Q: The target is a bacterial RNA methyltransferase: MGELYLALIHAPVYNKNMEQVATSITNLDLHDIARSSVTFGVAAYYVVHPAPAQQHLAQRIMGFWREGYGAEYNPNRYEAFERVRLVSCLDEVLEDIRRQHQAKNVYTVATDARLYPNTIDYPDLRRKLEETEDIYLLLLGTGWGLLKEEMEKADFILRPVYGHGEYNHLSVRSAAAIILDRLRGK
The starting design is a 67-residue minibinder: QEWKFELDEDDLQIFAQDLASILGGPELYDEILKLLRYLKKTLDPEEFYEALAEIYESFMEFAKRNQ

Folding the sequences together gives this model.
């Protein structure tokens, strides 16, 4: 059985006008995705933001729960935040994973609300996670999604999360929980 | 590199709710949100995020002393 990693990309991503922007690191994403990550056996949750002010902000947001009084009151949140890694770019994520898993294949899996040709479906990716020793990095974009170039570079593109109808505007933290359940849930 | 930051009202409300909860009182939400709106109006985004980080540090210190 291989390992699963997750990276949330805050920059560069698209906004609604398809401009390249940086989004805020928020407490909502930090808490929810960290807890989902530990629940579904994600080895680390990488928060990707190139701006130093954003990394400092994330450290402060998590500080209450990682140290002192908050950690004492809610050790489950402390455990989840131990899996969080703050990095400046995707290359640092890949470098960190490859350092930990020498001689193993490391594959990237991009996600988007938009449909791309040649996607992988959830049962097929789940089978790869269960039946190989390969390492997978799930890439999620904030805002209006990952850059086209990042979608094109990825080893796999995961089929979008579709609902019952045409509405397809899940928050990234909701999409993360659904994807992780499909890949690693019972 | 210079980044175009997408900092919106939803972000401010998310941060204000978090900060209010750190101090143990939802009644502080409106005053904190007014502060964050003022900072967003007067500071560029990087200055805003630095100021916000300092606010989080101050609130955490206060909560620690009053636990």
């Amino acid at each position: 059985m291989g390992e699963l990693y997750l990276a949330l990309i805050h920059a560069p991503v698209y906004n609604k006008n398809m401009e390249q922007v940086a989004t805020s690191i928020t407490n909502l994403d930090l808490h929810d995705i960290a807890r989902s990550s530990v629940t579904f056996g994600v080895a680390a949750y990488y928060v990707v933001h190139p701006a130093p002010a954003q990394q400092h902000l994330a450290q402060r947001i998590m500080g209450f729960w990682r140290e002192g009084y908050g950690a004492e009151y809610n050790p489950n949140r402390y455990e989840a935040f131990e899996r969080v890694r703050l990095v400046s770019c995707l290359d640092e994520v890949l470098e960190d994973i490859r350092r930990q898993h020498q001689a193993k294949n490391v594959y990237t899996v991009a996600t988007d609300a938009r449909l791309y040709p040649n996607t992988i479906d959830y049962p097929d990716l789940r089978r790869k996670l269960e039946e190989t020793e390969d390492i997978y990095l799930l890439l999620l974009g904030t805002g209006w999604g990952l850059l086209k170039e990042e979608m094109e570079k990825a080893d796999f593109i995961l089929r979008p999360v579709y609902g019952h109808g045409e509405y397809n505007h899940l928050s990234v933290r909701s999409a993360a929980a659904i994807i992780l359940d499909r890949l690693r849930g019972k | 590199q210079e980044w175009k930051f997408e900092l919106d009202e939803d972000d401010l409300q998310i941060f204000a709710q978090d900060l209010a909860s750190i101090l143990g009182g939802p009644e502080l939400y409106d005053e904190i949100l007014k502060l964050l709106r003022y900072l967003k109006k007067t500071l560029d985004p990087e200055e805003f995020y630095e100021a916000l980080a300092e606010i989080y540090e101050s609130f955490m210190e206060f909560a620690k002393r009053n636990q």
Where do they meet?

A: The binder's N-terminal loop runs along target Val21 and Ala22. Its first helix lies against target Ser24 to Leu28, and its third follows the target helix bearing Leu57, Arg60 and Phe64. All structures and effects here come from computation, not experiment.

Q: What does D11T+Y56L do to the starting design?

A: Predicted affinity falls sharply. Binder Tyr56 rests against target Leu57, Arg60 and Ile61, whereas leucine only grazes Leu57 and Ile61. Binder Thr11 loses aspartate's hydrogen bond to target Ser24, and binder Tyr49 loses its hydrogen bonds too.

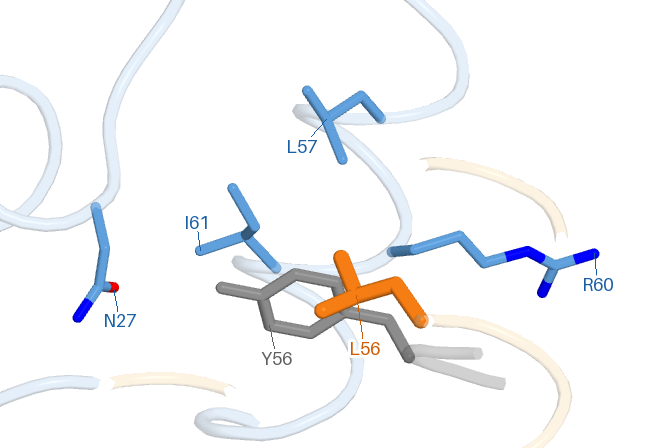
Y56L beside target Leu57, Arg60 and Ile61, with the old side chain gray, the new one orange and target residues blue. In every panel, a dashed line is a polar contact in that particular model; the discussion ignores those that don't recur across predictions.

Q: And E6G+Y49K+A53K+Q67K?

A: This mutant is predicted to destabilize the complex greatly, and no reliable binding arrangement emerges. Lysines at binder positions 49 and 53 may suit the greasy surface around target Leu57 poorly.

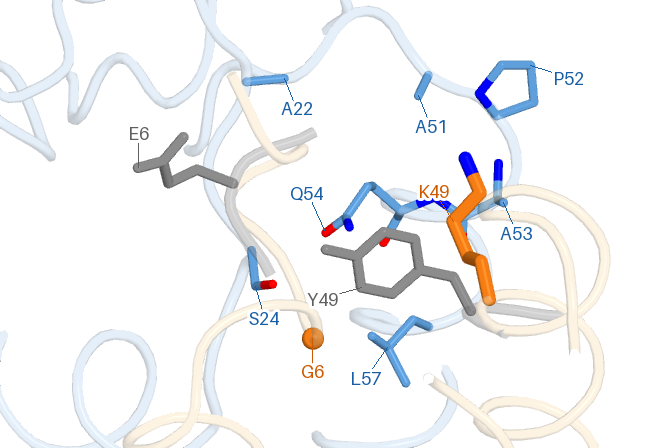
Y49K and E6G overlaid on the starting pose, near target Ala22, Ser24 and Gln54.

Q: What about K4D+Y49D?

A: Predicted binding is greatly reduced, and the model cannot place the binder with certainty. Binder Lys4 pairs with target Glu19, which could repel aspartate, while binder Asp49 substitutes a small charged group for a packing ring.

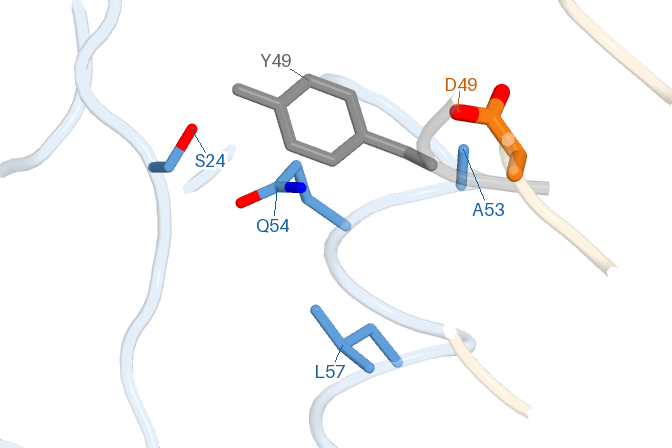
Y49D with target Ser24, Ala53, Gln54 and Leu57.

Q: How does F5W+F15W fare?

A: Predicted affinity rises, making this mutant the current lead. Binder Trp5 keeps phenylalanine's contacts with target Ala22 and Ala51 and adds His49 and Gln54. Binder Trp15 still lies against target Ser24, Thr26 and Leu57, and gains a hydrogen bond to the Ile25 backbone, which phenylalanine cannot donate. Together they apparently outweigh lost hydrogen bonds from binder Asp11 to target Ser24 and binder Tyr49 to target Gln54.

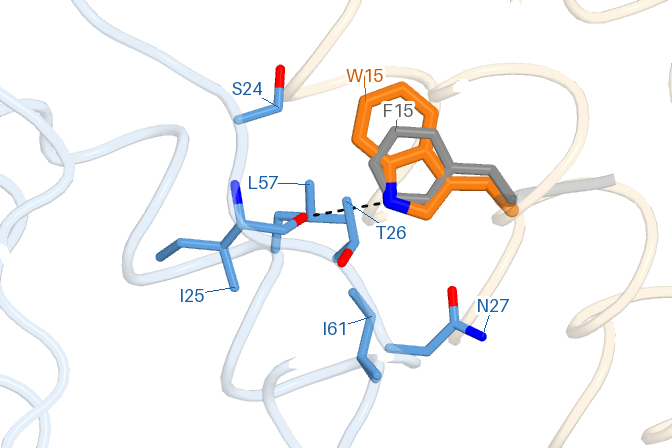
F15W with target Ser24, Ile25, Thr26 and Leu57.

Q: With those tryptophans in place, what does K4H+E50Q+A53V+E57N do?

A: It is predicted to weaken binding considerably. Binder His4 loses the salt bridge to target Glu19, and binder Asn57 trades the one to target Arg60 for a hydrogen bond. Binder Gln50 gives up glutamate's contacts with target Ala53 and His56, while binder Val53 gains no new partners.

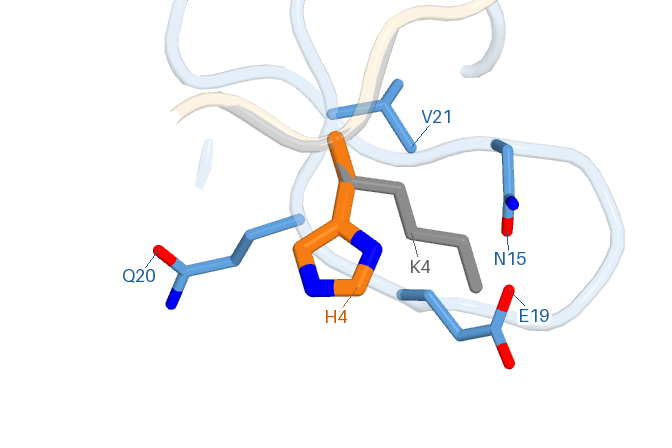
K4H near target Glu19 and Val21.

Q: And A53L+E57D?

A: Predicted affinity falls steeply. Binder Leu53 touches target His56 and Arg60 but leaves Leu57. The shorter binder Asp57 keeps the salt bridge to target Arg60 without the packing, and binder Glu50 loses its contacts. Extra bulk at binder position 53 may keep the helices from sitting closely.

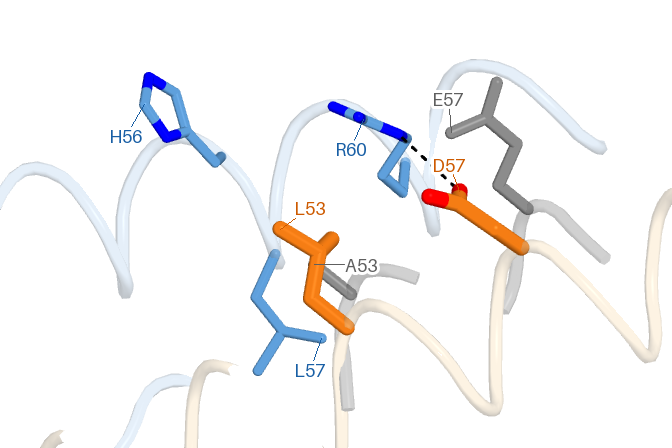
A53L and E57D facing target His56, Leu57 and Arg60.

Q: What happens with W3Y+K4G?

A: Predicted binding is much reduced. Binder Trp3 nestles among target Ala11, Pro12, Ala22 and Pro50; tyrosine exchanges the latter pair for Gln20 and Val21, suggesting a poorer fit. Binder Gly4 retains only its backbone hydrogen bond to target Ala22.

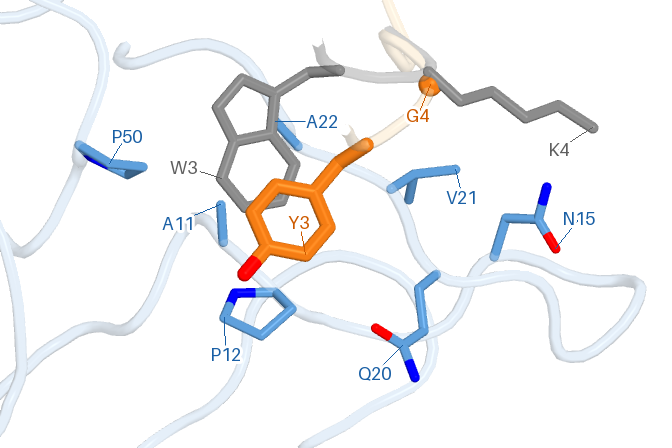
W3Y and K4G near target Ala11, Pro12, Ala22 and Pro50.

Q: How about K4R+D11Y?

A: The pair is predicted to destabilize the complex markedly. Binder Arg4 preserves lysine's contacts, and binder Tyr11 packs against target Thr23, Ser24 and Thr26, where aspartate hardly reaches. Binder Ala53 loses target Leu57, but the contacts leave so large a drop unexplained.

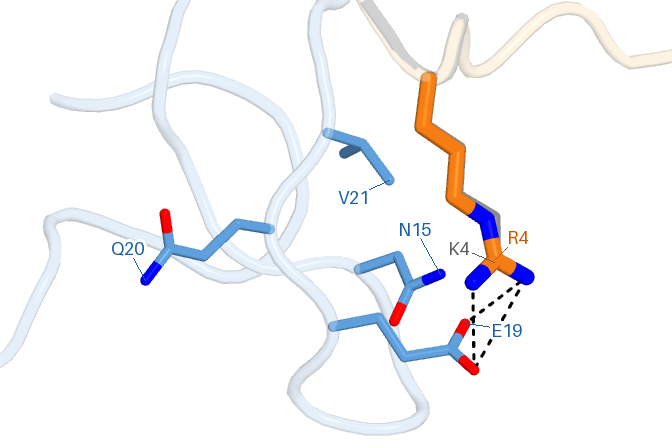
K4R beside target Glu19 and Val21.

Q: What comes of E6L+I14L+E46D+Y49L?

A: Predicted affinity falls a long way. Binder Leu6 adds target Thr23 and Trp144, but binder Leu14 loses target Thr26, and binder Leu49 only brushes target Ser24 and Gln54. Binder Trp15 and Glu50 also lose their hydrogen bonds, so the helices' losses probably outweigh the loop's gain.

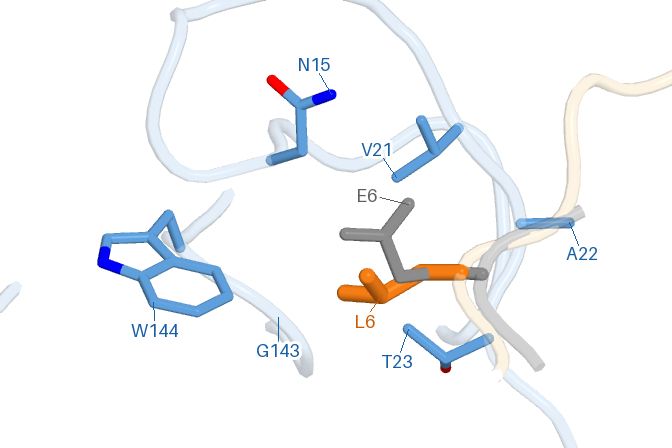
E6L near target Val21, Thr23 and Trp144.

Q: And E6D+L7F+D11N+E46D?

A: These substitutions are predicted to weaken binding substantially. Their own contacts change little, although binder Phe7 loses leucine's faint touch on target Ser24. One possible cause is indirect: binder Trp15 no longer bonds to the target Ile25 backbone.

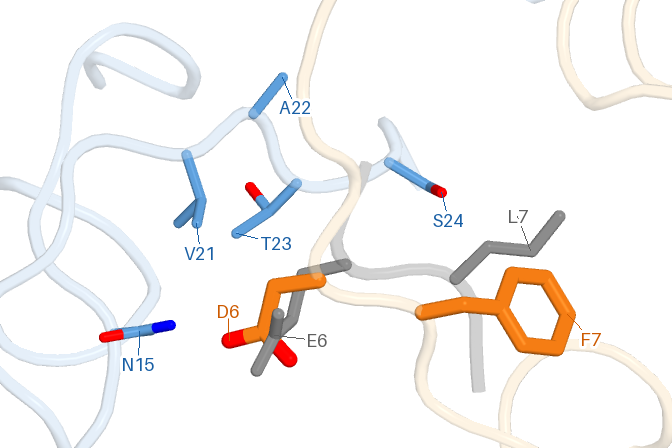
E6D and L7F near target Val21, Ala22 and Ser24.

Q: What does W3R+E6A+A53L+Y56K give?

A: Predicted binding is severely reduced, with no trustworthy model of the complex. Binder Trp3 and Tyr56 both cover largely nonpolar target surface, and flexible, charged replacements probably fit it badly.

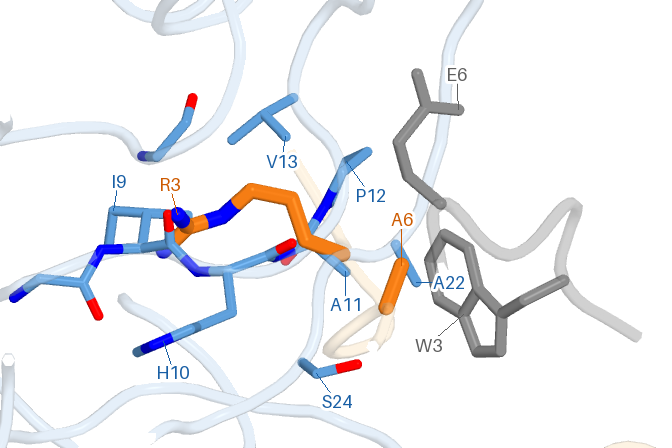
W3R and E6A overlaid on the current lead's pose, near target Ala11, Pro12 and Ala22.

Q: How does E6D+D18L+E46D+M60E compare?

A: Predicted affinity falls heavily. Binder Leu18 adds target Ile61, and binder Glu60 forms a salt bridge with target Arg60 but abandons methionine's packing on Gly63 and Phe64. Binder Trp15 swaps its hydrogen bond from target Ile25 to Ser24. Either loss could contribute.

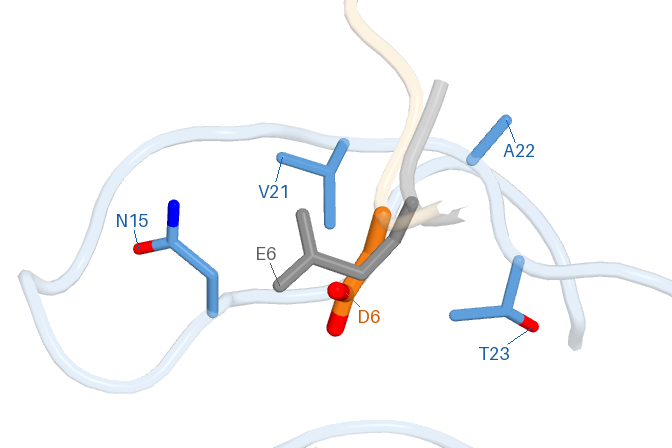
E6D beside target Val21, Ala22 and Thr23.

Q: What about Y49N+Q67Y?

A: This mutant is predicted to destabilize the complex strongly. Binder Asn49 hydrogen-bonds to target Gln54 instead of Ser24, and binder Tyr67 loses glutamine's contact with target Tyr69. Binder Glu6 also sits near target Glu19, where like charges may repel.

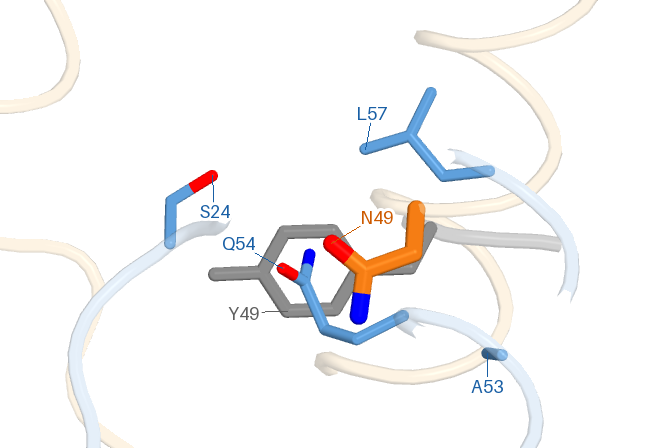
Y49N with target Ser24, Ala53 and Gln54.

Q: And I14V+Y49T?

A: Predicted binding is essentially unchanged, so the current lead stays. Binder Val14 keeps target Leu28 but loses Thr26. Binder Thr49 bonds to target Gln54 instead of Ser24, as asparagine does, but also packs against Leu57, which may compensate. A ring there appears dispensable.

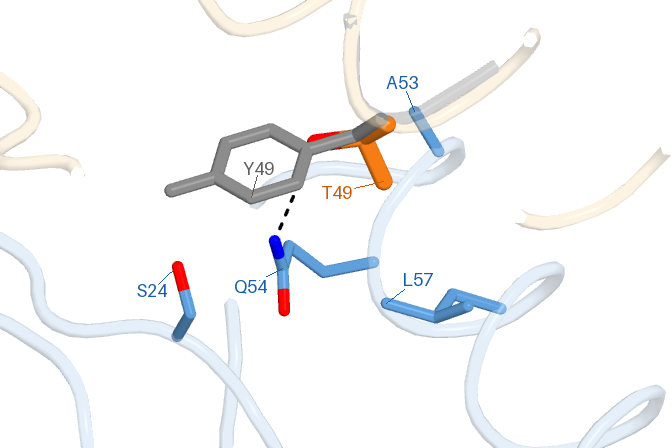
Y49T with target Ala53, Gln54 and Leu57.

Q: What is the effect of W3S+A53V?

A: Predicted affinity falls sharply. Binder Ser3 touches only target Val21, vacating tryptophan's niche. Binder Val53 keeps alanine's partners, but binder Glu50 loses its hydrogen bond to target His56, as in the other modelled complexes with a larger residue 53.

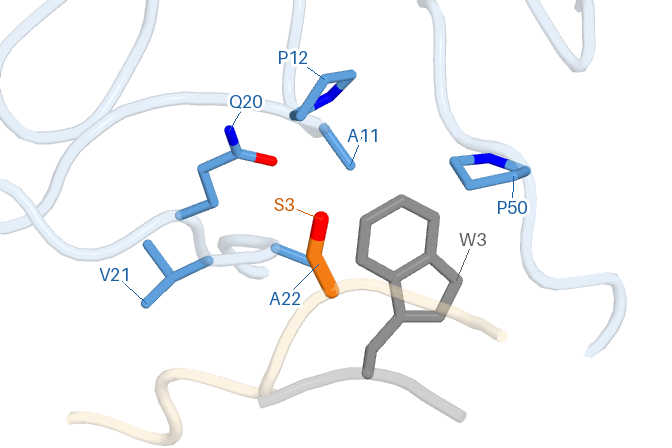
W3S near target Pro12, Val21, Ala22 and Pro50.

Q: How does E6K+M60L fare?

A: It is predicted to weaken binding greatly, and the binder's placement becomes uncertain. The substitutions reverse a charge beside target Val21 and put a branched side chain by target Phe64, but without dependable contacts the cause is unclear.

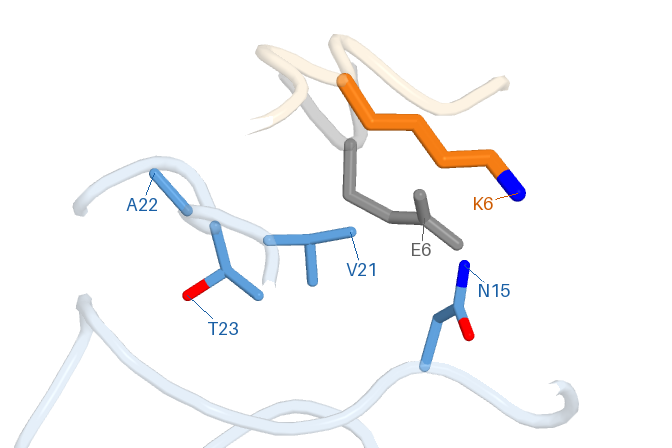
E6K near target Val21, Ala22 and Thr23.

Q: And K4N+Y49F+F59A+M60D?

A: Predicted binding is improved, and this mutant becomes the current lead. Binder Asn4 keeps target Val21 and the backbone bond to Ala22, without the Glu19 salt bridge. Binder Phe49 packs against target Ala53 and Gln54 but loses Ser24. Binder Asp60 retains only target Phe64, and binder position 59 has no stable target contact before or after. These contacts do not explain the gain, and no single substitution can be credited.

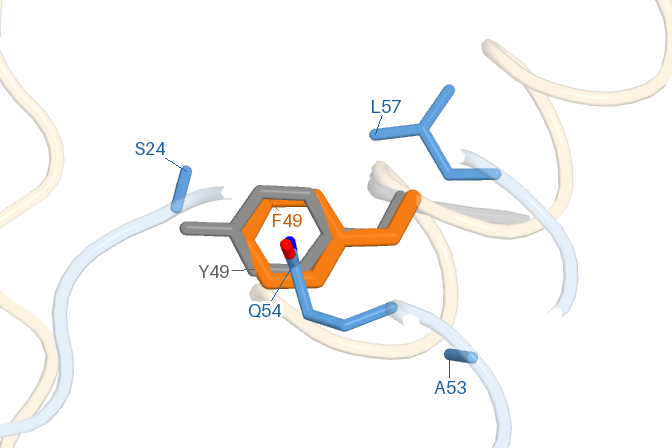
Y49F with target Ser24, Ala53, Gln54 and Leu57.

Q: Which design is best overall?

A: The one combining F5W+F15W with K4N+Y49F+F59A+M60D. Its interface is confidently modelled, and its predicted binding is greatly improved over the start: QEWNWELDEDDLQIWAQDLASILGGPELYDEILKLLRYLKKTLDPEEFFEALAEIYESADEFAKRNQ

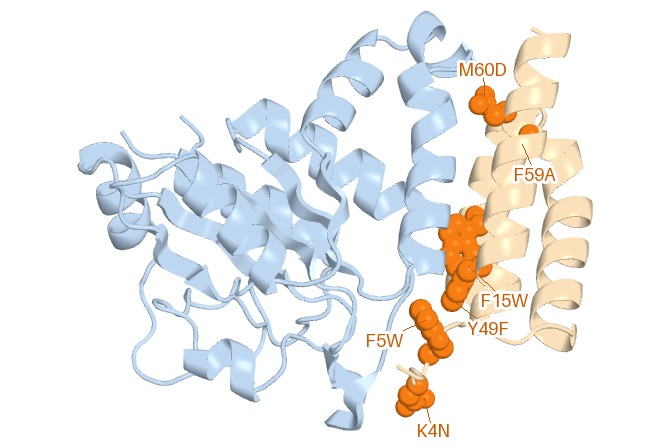
The final complex, with the target pale blue, the binder pale orange and side chains changed from the start as orange spheres.

Q: What does this target want from a binder?

A: The predictions favor large aromatics at the main packing sites: binder Trp3 by target Pro12 and Pro50, binder Trp5 by target His49 and Ala51, binder Trp15 bonding to the target Ile25 backbone, and binder Tyr56 across target Leu57, Arg60 and Ile61. Binder residues 4 and 6 pair through their backbones with target Ala22, with asparagine and glutamate there in the best design.

Along the binder's third helix, they favor a small Ala53, with Glu50 and Glu57 reaching target His56 and Arg60. Binder position 49 accommodates phenylalanine, tyrosine or threonine, and binder position 60 keeps contact with target Phe64 as methionine or aspartate. The target Glu19 salt bridge appears optional.

The predictions disfavor replacing binder Trp3 or Tyr56, enlarging binder Ala53, altering binder Glu6 or Glu57, and putting charge at binder position 49. Every mutant combines substitutions, so these preferences for individual positions remain inferences.